Scientist: How does an antibody grip a mostly helical surface where greasy side chains lie among charged and polar ones? The target is the hydrogenase maturation factor HypA from a Clostridiales bacterium.

Target sequence: MHEASLANRFVQATLEEAAACGAGRVRAAGARIGELHGVIDRHLAGFYEAMTRGTIAEGARLVIERVAATSVCPECGSLVRGRPHFRRCPECGRAGLETVTGLEMELAWIEVE

Starting antibody Fv: VH: QVQLQQSGPGLVKPSGTLSLTCAVSGASSIKGYFWSWVRQSPGRGLEWIGGIVYNGFTLYSPSLKSRVTMSVDQPKNQFSLHLTSVTAADTAVYYCARDDLGLDYWGQGTLVTVSS VL: DIQLTQSPSSLSVSVGDRVTITCRASQAIGYALAWYQQKPGKAPKLLLYAASILQSGVPSRFSGSGSGTDFTLTISSLQPEDFATYYCQHLDMFGFFGGGTKVEIK

A model of the two together, with the target as the first chain:
């Protein structure tokens, strides 16, 4: 299950970061998630909420920052929005754009008490 | 490199319990992933059964939820499937798999036959 | 529950052919779809996730497209090792699979 595996990774990262700073409770965590992964935000947040029960992160909000996909043309260096498989460079017409953003999966911050 | 090695009996009597274990090697921990069981039969094709994370959180297929349980043994880096009240319809090849951005590593498969 | 319908159920093709396989979801699923290849006696192998993103080590002749309800897997020039059965999977909560498409030698 894609969202459940991601939620578990964010819960582990949350608890590890909280332990590193000596926190007794986590109120929220921020996740940066690229749009190319196809994650449904409410499913990810639901799993996060369920998996934090009984931990110092119980009840913490998962704040999801969706990162838009962008690509670069290897010929001319132009940046292009969207999935690289379906777009040609608007400057030179070459297919085969290389992904720059849209594959992010990182815990960006936690908010503790 | 991650490797998944399955073990468990290949023959189970009707009304009995199917029990399989998957050992994870090549990684330092089973944390960070969802660990799934999938089965395959001629009549049903591929069917996701459910999965578990290291801390005991489980998610089960609605059609099997009443008969399935899963567990993790963190020290042994293993996870297990138990399916109760089996019938001939549960005869299938059972796979364990790591669920990351899809099911990217699979066990070798175990044919489990439900027969008298 | 979301149903995935693959078509065709089988096809006979030659080495070098362009092969297109479709997967249709009963409801919109965004990009939440994976494709797998399975050879007889072996576990499935992940080819693509998020509809179009190639798994590491998968040849570039494989590509995926689509979003919402209609998805395709394309093999641009079929190789001898590509004769196999292909499955789509919904990457949502319960991970439902399509019924498979068998690609066999003509």
């Amino acid at each position: 299950m894609h969202e459940a595996s991601l939620a578990n990774r964010f819960v582990q990262a949350t608890l590890e970061e909280a332990a590193a700073c000596g926190a007794g409770r986590v109120r929220a965590a921020g996740a940066r998630i690229g749009e190319l992964h196809g994650v449904i935000d409410r499913h990810l947040a639901g799993f996060y909420e369920a998996m934090t029960r009984g931990t110092i992160a119980e009840g913490a909000r998962l704040v999801i920052e969706r990162v838009a996909a962008t690509s670069v043309c290897p010929e001319c260096g132009s940046l292009v929005r969207g999935r690289p498989h379906f777009r040609r460079c608007p400057e030179c017409g070459r297919a085969g754009l290389e992904t720059v953003t849209g594959l992010e999966m990182e815990l960006a911050w936690i908010e503790v008490e | 490199q991650v490797q998944l090695q399955q073990s468990g009996p290949g023959l189970v009597k009707p009304s009995g319990t199917l029990s399989l274990t998957c050992a994870v090697s090549g990684a330092s921990s089973i944390k960070g992933y969802f660990w799934s069981w999938v089965r395959q039969s001629p009549g049903r094709g591929l069917e996701w059964i459910g999965g578990i994370v290291y801390n005991g959180f489980t998610l089960y297929s609605p059609s099997l939820k009443s008969r399935v349980t899963m567990s993790v043994d963190q020290p042994k880096n293993q996870f297990s499937l138990h399916l109760t009240s089996v019938t001939a319809a549960d005869t299938a090849v059972y796979y364990c798999a790591r669920d990351d951005l899809g099911l990217d590593y699979w066990g070798q498969g175990t044919l489990v036959t439900v027969s008298s | 529950d979301i149903q995935l319908t693959q078509s065709p159920s089988s096809l006979s093709v030659s080495v070098g052919d362009r092969v297109t396989i479709t997967c249709r979801a009963s409801q919109a699923i965004g990009y939440a779809l994976a494709w797998y290849q399975q050879k007889p006696g072996k576990a499935p192998k992940l080819l693509l996730y998020a509809a179009s993103i190639l798994q590491s080590g998968v040849p570039s002749r494989f590509s995926g497209s689509g979003s919402g309800t209609d998805f395709t897997l394309t093999i641009s020039s079929l190789q001898p090792e590509d004769f196999a059965t292909y499955y789509c999977q919904h990457l949502d909560m319960f991970g439902f699979f399509g019924g498979g498409t068998k690609v066999e030698i003509k």

Colleague: It has to cover the nonpolar patches while finding partners for the polar groups it buries. All structures and binding effects here are computed, not measured. Numbering runs sequentially along each chain, and each design is compared with the running best, initially the starting antibody.

Scientist: What does heavy-chain Phe34→Tyr + light-chain Tyr31→Lys do?

Colleague: It is predicted to diminish binding. Phe34, in CDR-H1, lies against target Met1, Ala4 and Ser5, while Tyr31, in CDR-L1, rests on target Arg83. The variant has no reliable pose. A hydroxyl may crowd the first site, or lysine may repel the arginine.

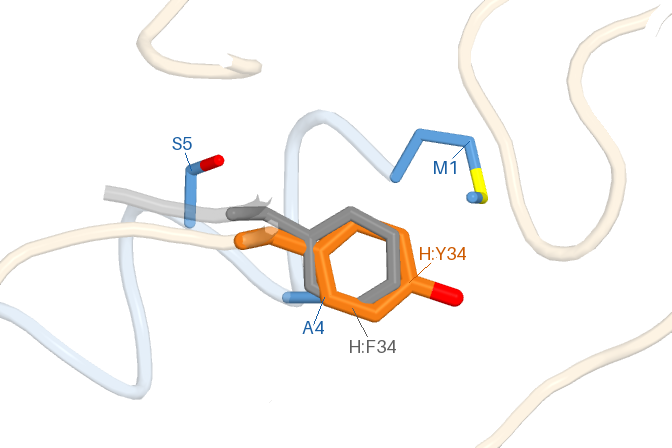
Heavy-chain Phe34→Tyr near target Met1, Ala4 and Ser5, with the old side chain gray, the new one orange and target residues blue. The close-ups each come from a single predicted structure, whose polar contacts are dashed; the text follows the consensus of the predictions, so the two can differ.

Scientist: And light-chain Tyr31→Asp + Ser52→Thr?

Colleague: That design ranks lower, and the model cannot place it with confidence. Ser52, in CDR-L2, normally hydrogen-bonds to target Arg83 and His85. Aspartate could in principle pair with Arg83, but it gives up the ring that lies against it. Either mutation could be responsible.

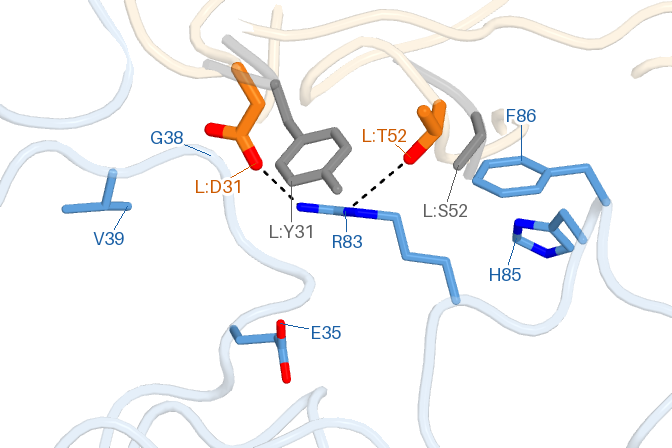
Light-chain Tyr31→Asp + Ser52→Thr near target Arg83, His85 and Phe86.

Scientist: What about heavy-chain Phe57→Asn + light-chain Ser52→Thr?

Colleague: The model finds it less likely to bind. Phe57, in CDR-H2, covers a hydrophobic patch made of target Phe47, Ala50 and Met51. A small amide probably covers it poorly, though the pose is uncertain and threonine may contribute.

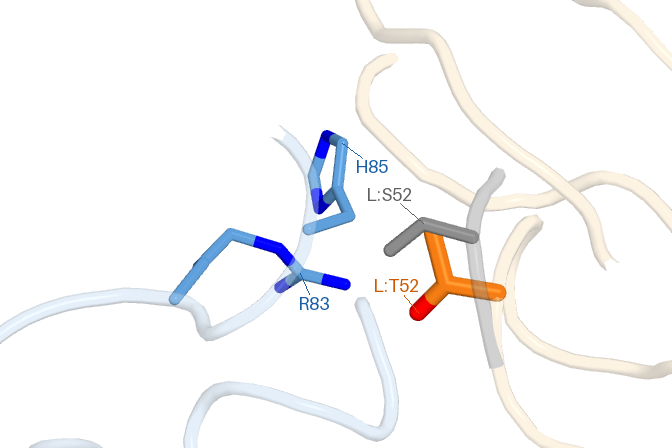
Light-chain Ser52→Thr beside target Arg83 and His85.

Scientist: How does heavy-chain Phe57→Glu + Asp100→Asn fare?

Colleague: It is expected to be a weaker binder. No dependable structure emerges, but there are two plausible costs: glutamate brings charge to that hydrophobic patch, and neutralizing Asp100, in CDR-H3, removes its salt bridge with target Arg9.

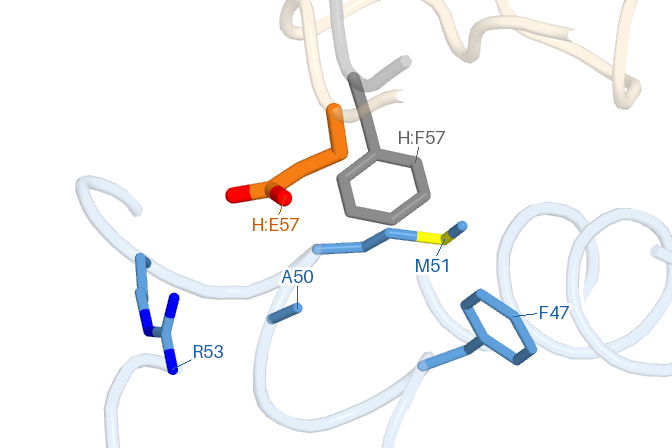
Heavy-chain Phe57→Glu beside target Phe47, Ala50, Met51 and Arg53.

Scientist: What happens with heavy-chain Val53→Leu + Asn55→Ile?

Colleague: The pair is inferior by the score. In CDR-H2, Val53 sits against target Asn8, and Asn55 only grazes target Met51. The new side chains may not fit, but without a trustworthy pose that remains a guess.

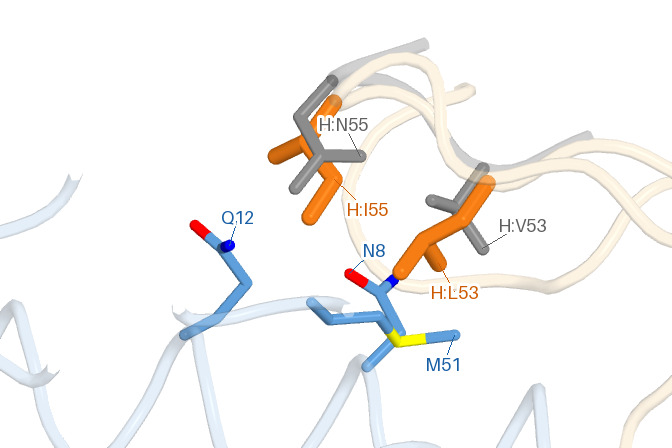
Heavy-chain Val53→Leu + Asn55→Ile laid onto the earlier design's pose, near target Asn8, Gln12 and Met51.

Scientist: And light-chain Met93→Ser?

Colleague: It ranks about level, so the running best stays. Met93, in CDR-L3, leans on target Phe47, whereas serine just brushes target Met1, His43 and Phe47. Light-chain Ile53 gains a contact with target Leu103. Methionine seems to contribute little in this setting.

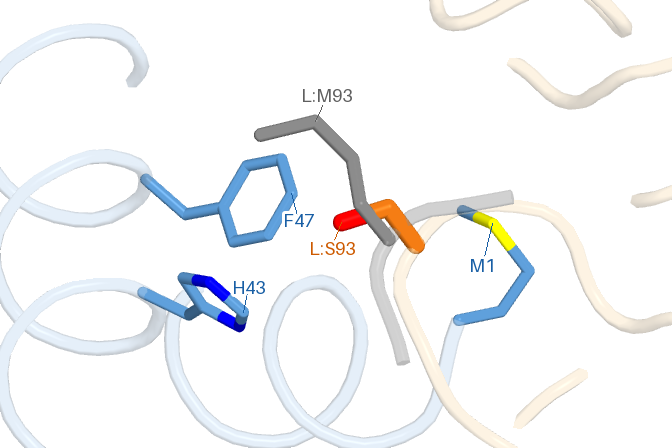
Light-chain Met93→Ser near target Met1, His43 and Phe47.

Scientist: What does heavy-chain Leu101→Tyr give?

Colleague: Binding is predicted to diminish. Leu101, in CDR-H3, nestles among target His2, His37 and Met105. With tyrosine the model settles on no convincing arrangement, perhaps because the larger, rigid ring suits that space poorly.

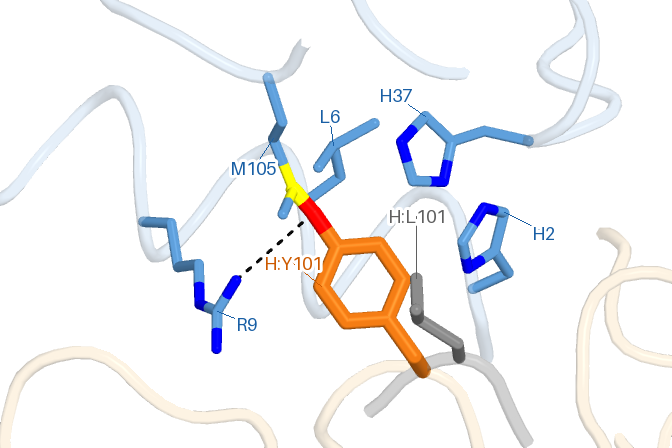
Heavy-chain Leu101→Tyr among target His2, Leu6, Arg9, His37 and Met105.

Scientist: How about heavy-chain Asp99→Asn?

Colleague: It is predicted to boost binding greatly, and becomes the running best. Asn99, in CDR-H3, keeps aspartate's contacts with target Met1 and Ser5 and adds a hydrogen bond to the Met1 backbone. Light-chain Leu91 gains hydrogen bonds to target Met1 and His2, and heavy-chain Val53 reaches target Met51, although heavy-chain Leu101 slips off His2. The amide can donate a hydrogen bond, which a carboxylate cannot, and probably costs less to bury.

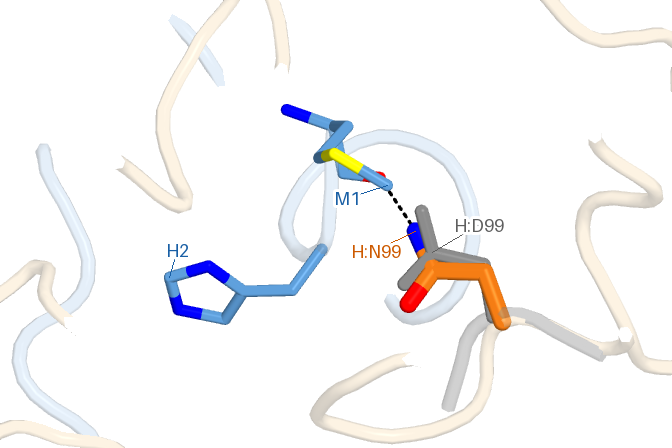
Heavy-chain Asp99→Asn beside target Met1 and His2.

Scientist: With Asn99 carried forward, what about light-chain Asp92→Phe + Met93→Trp?

Colleague: This is expected to be a stronger binder, and takes over as the running best. Asp92 hydrogen-bonds to target His43 and Met1 but sits near the like-charged target Glu3. Phenylalanine gives up those bonds, removes the repulsion and still lies against target Ile40 and His43. Trp93 keeps methionine's contacts with target Met1, His43 and Phe47. CDR-H1 also gains backbone hydrogen bonds to target Ser5, Arg9 and Gln12, while light-chain Leu91 loses its bonds to target His2. Relieving the charge clash may help, but this comparison cannot divide the credit.

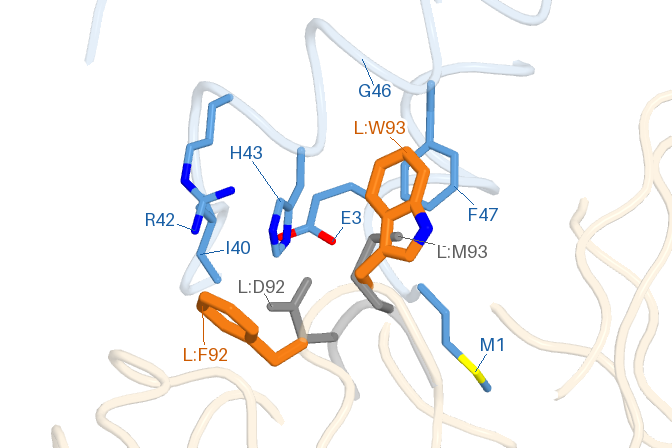
Light-chain Asp92→Phe + Met93→Trp near target Glu3, Ile40, His43 and Phe47.

Scientist: Keeping both rings, what does heavy-chain Lys31→Arg + Leu101→Gln do?

Colleague: The ranking is essentially unchanged, and neither mutation is kept. Arg31, in CDR-H1, preserves lysine's backbone hydrogen bonds with target Asn8 and Gln12. At position 101, leucine's contact, now with target Leu6, gives way to a hydrogen bond from glutamine to target His37.

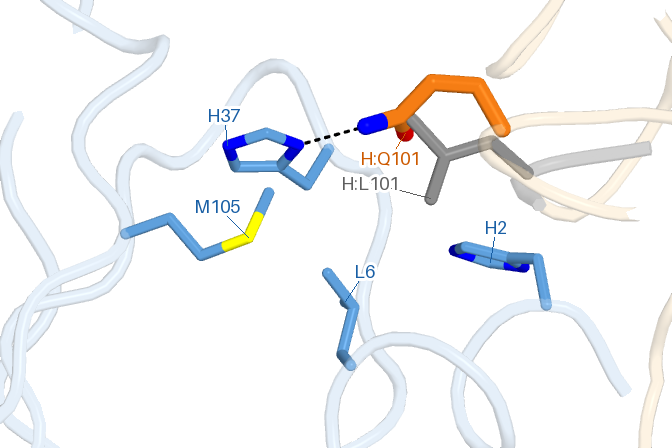
Heavy-chain Leu101→Gln near target His2, Leu6, His37 and Met105.

Scientist: And heavy-chain Leu101→Gln alone?

Colleague: It ranks lower than the running best. Glutamine hydrogen-bonds to target His2 and His37, but the Leu6 contact goes, and heavy-chain Tyr54 leaves target Asn8. The new bonds apparently do not repay the lost packing and the burial of a polar group. Arg31 may offset that cost in the previous design.

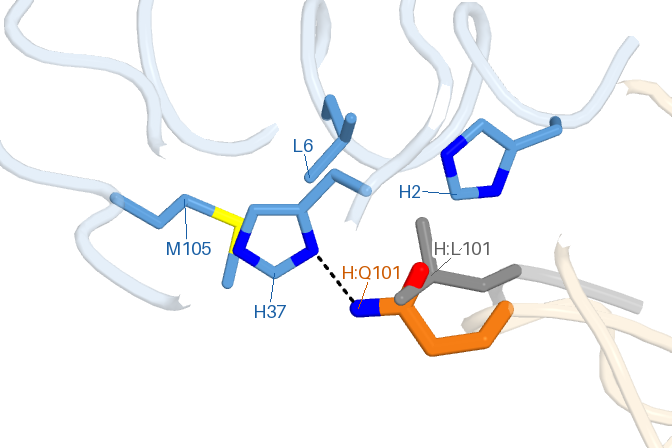
Heavy-chain Leu101→Gln, as a single mutation, among target His2, Leu6, His37 and Met105.

Scientist: What about heavy-chain Lys31→Arg + light-chain Trp93→Met?

Colleague: By the model, it is far less likely to bind. Arg31 only skims target Gln12, and heavy-chain Gly32 and Phe34 lose hydrogen bonds to target Arg9 and Ser5. Methionine touches the same target residues as tryptophan, so the local contacts explain little. The larger ring may steady the whole interface, though it is not the only change.

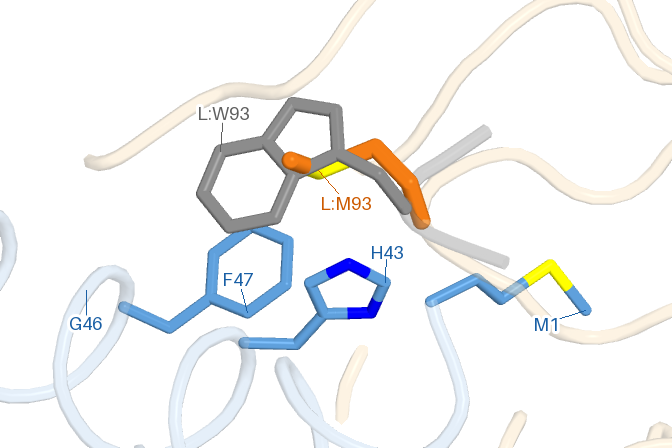
Light-chain Trp93→Met beside target Met1, His43, Gly46 and Phe47.

Scientist: How does heavy-chain Asn99→Phe + light-chain Trp93→Phe compare?

Colleague: It is far inferior by the score. Phe99 presses against target Met1, His2 and Ser5 but loses both of asparagine's hydrogen bonds, and CDR-H1 loses several more. Phe93 retains tryptophan's partners. I suspect the missing amide, although the smaller light-chain ring could matter too.

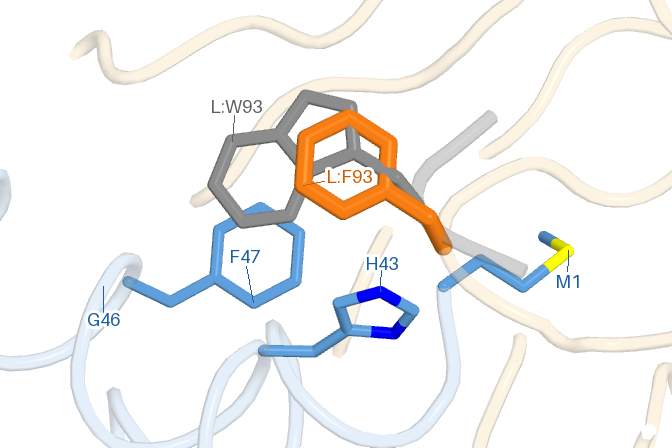
Light-chain Trp93→Phe beside target Met1, His43, Gly46 and Phe47.

Scientist: And light-chain Leu91→Ser + Trp93→Leu?

Colleague: Expect a much weaker binder, going by the prediction. Both CDR-L3 positions keep their backbone hydrogen bonds to target Met1, yet Ser91 no longer packs against that residue, and Leu93 holds target Phe47 without His43. Shrinking both side chains probably leaves this surface poorly covered.

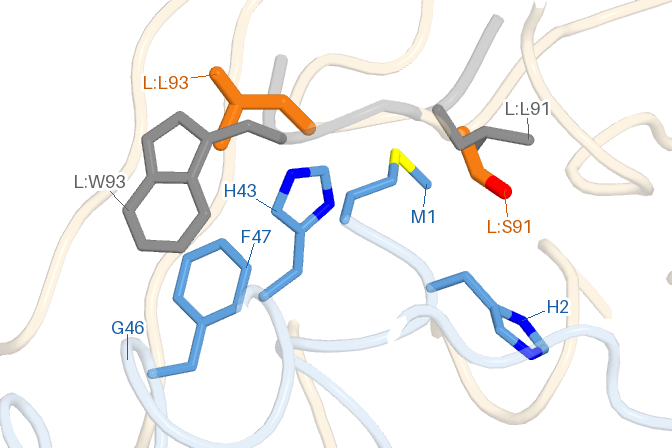
Light-chain Leu91→Ser + Trp93→Leu near target Met1, His2, His43 and Phe47.

Scientist: What comes of heavy-chain Lys31→Gly + Phe57→Leu?

Colleague: It ranks far lower, with no credible pose. Glycine could loosen the loop that bonds to target Asn8 and Gln12. Leucine is hydrophobic, but may not replace a flat ring over target Phe47, Ala50 and Met51. The two effects cannot be separated.

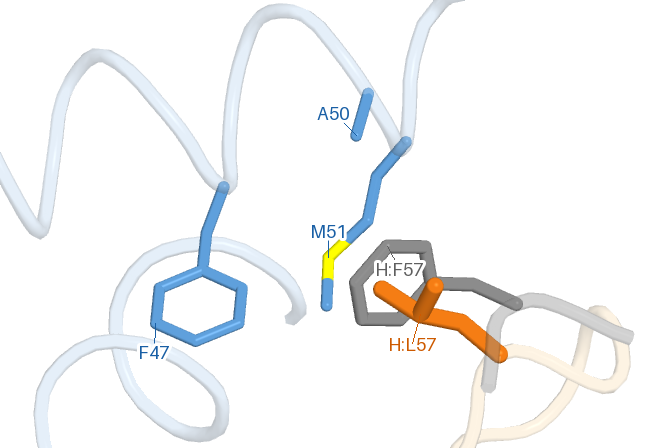
Heavy-chain Phe57→Leu beside target Phe47, Ala50 and Met51.

Scientist: How about heavy-chain Lys31→Arg + Tyr54→Glu?

Colleague: That pair is superior by the score and becomes the running best. Tyr54, in CDR-H2, rests against target Asn8 and Gln12, whereas glutamate hydrogen-bonds to both. Arg31 gives up lysine's backbone bonds and makes only glancing contact with target Asn8, Gln12 and Glu16. A carboxylate plausibly suits two amide donors, but Glu54 never appears without Arg31, so the credit is shared.

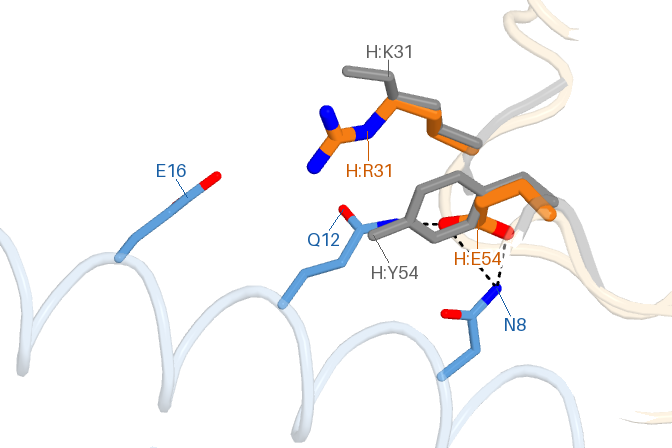
Heavy-chain Lys31→Arg + Tyr54→Glu near target Asn8, Gln12 and Glu16.

Scientist: On that background, what does light-chain Phe92→Asp do?

Colleague: It is predicted to diminish binding sharply. Aspartate regains a hydrogen bond to target His43, but loses target Ile40 and again puts negative charge near target Glu3. Light-chain Trp93 also loses contact with target Gly46. This single mutation shows that the model prefers phenylalanine here, probably for both its packing and its neutrality.

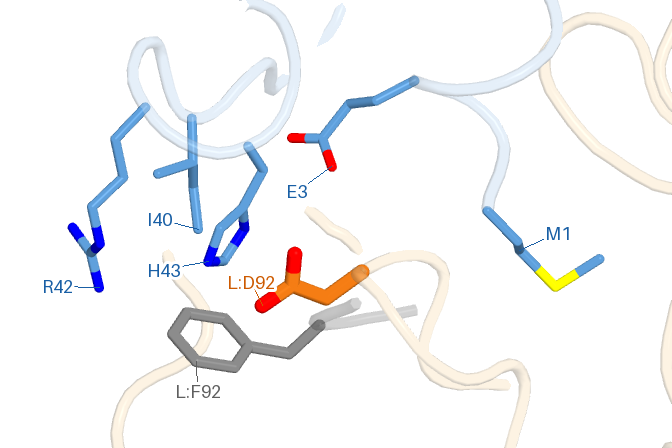
Light-chain Phe92→Asp near target Glu3, Ile40 and His43.

Scientist: Which design is best overall?

Colleague: The one with heavy-chain Lys31→Arg + Tyr54→Glu + Asp99→Asn and light-chain Asp92→Phe + Met93→Trp. It ranks far above the start, and its interface is predicted with confidence.

Final sequence: VH: QVQLQQSGPGLVKPSGTLSLTCAVSGASSIRGYFWSWVRQSPGRGLEWIGGIVENGFTLYSPSLKSRVTMSVDQPKNQFSLHLTSVTAADTAVYYCARNDLGLDYWGQGTLVTVSS VL: DIQLTQSPSSLSVSVGDRVTITCRASQAIGYALAWYQQKPGKAPKLLLYAASILQSGVPSRFSGSGSGTDFTLTISSLQPEDFATYYCQHLFWFGFFGGGTKVEIK

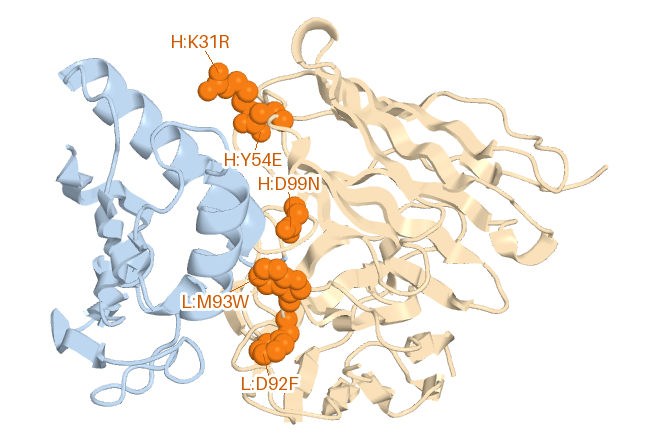
The whole final complex, with the target pale blue, the binder pale orange and side chains that differ from the start as orange spheres.

Scientist: So what does this target want from a binder?

Colleague: The predictions favor enclosing target Met1 with heavy-chain Phe34 and Trp48 and light-chain Leu91, while a neutral amide at heavy-chain 99 bonds to its backbone. They favor aromatic rings at light-chain 92 and 93 and heavy-chain 57, covering target Ile40, His43, Phe47 and Met51, and leucine at heavy-chain 101. The polar helix face is met by heavy-chain Asp100 at target Arg9 and by heavy-chain Glu54, accompanied by Arg31, at target Asn8 and Gln12.

The clearest things to avoid are aspartate at heavy-chain 99 or light-chain 92, and tyrosine or a lone switch to glutamine at heavy-chain 101. Replacing heavy-chain Phe57 or light-chain Tyr31 or Trp93 also looks unfavorable, though that evidence comes only from paired mutations.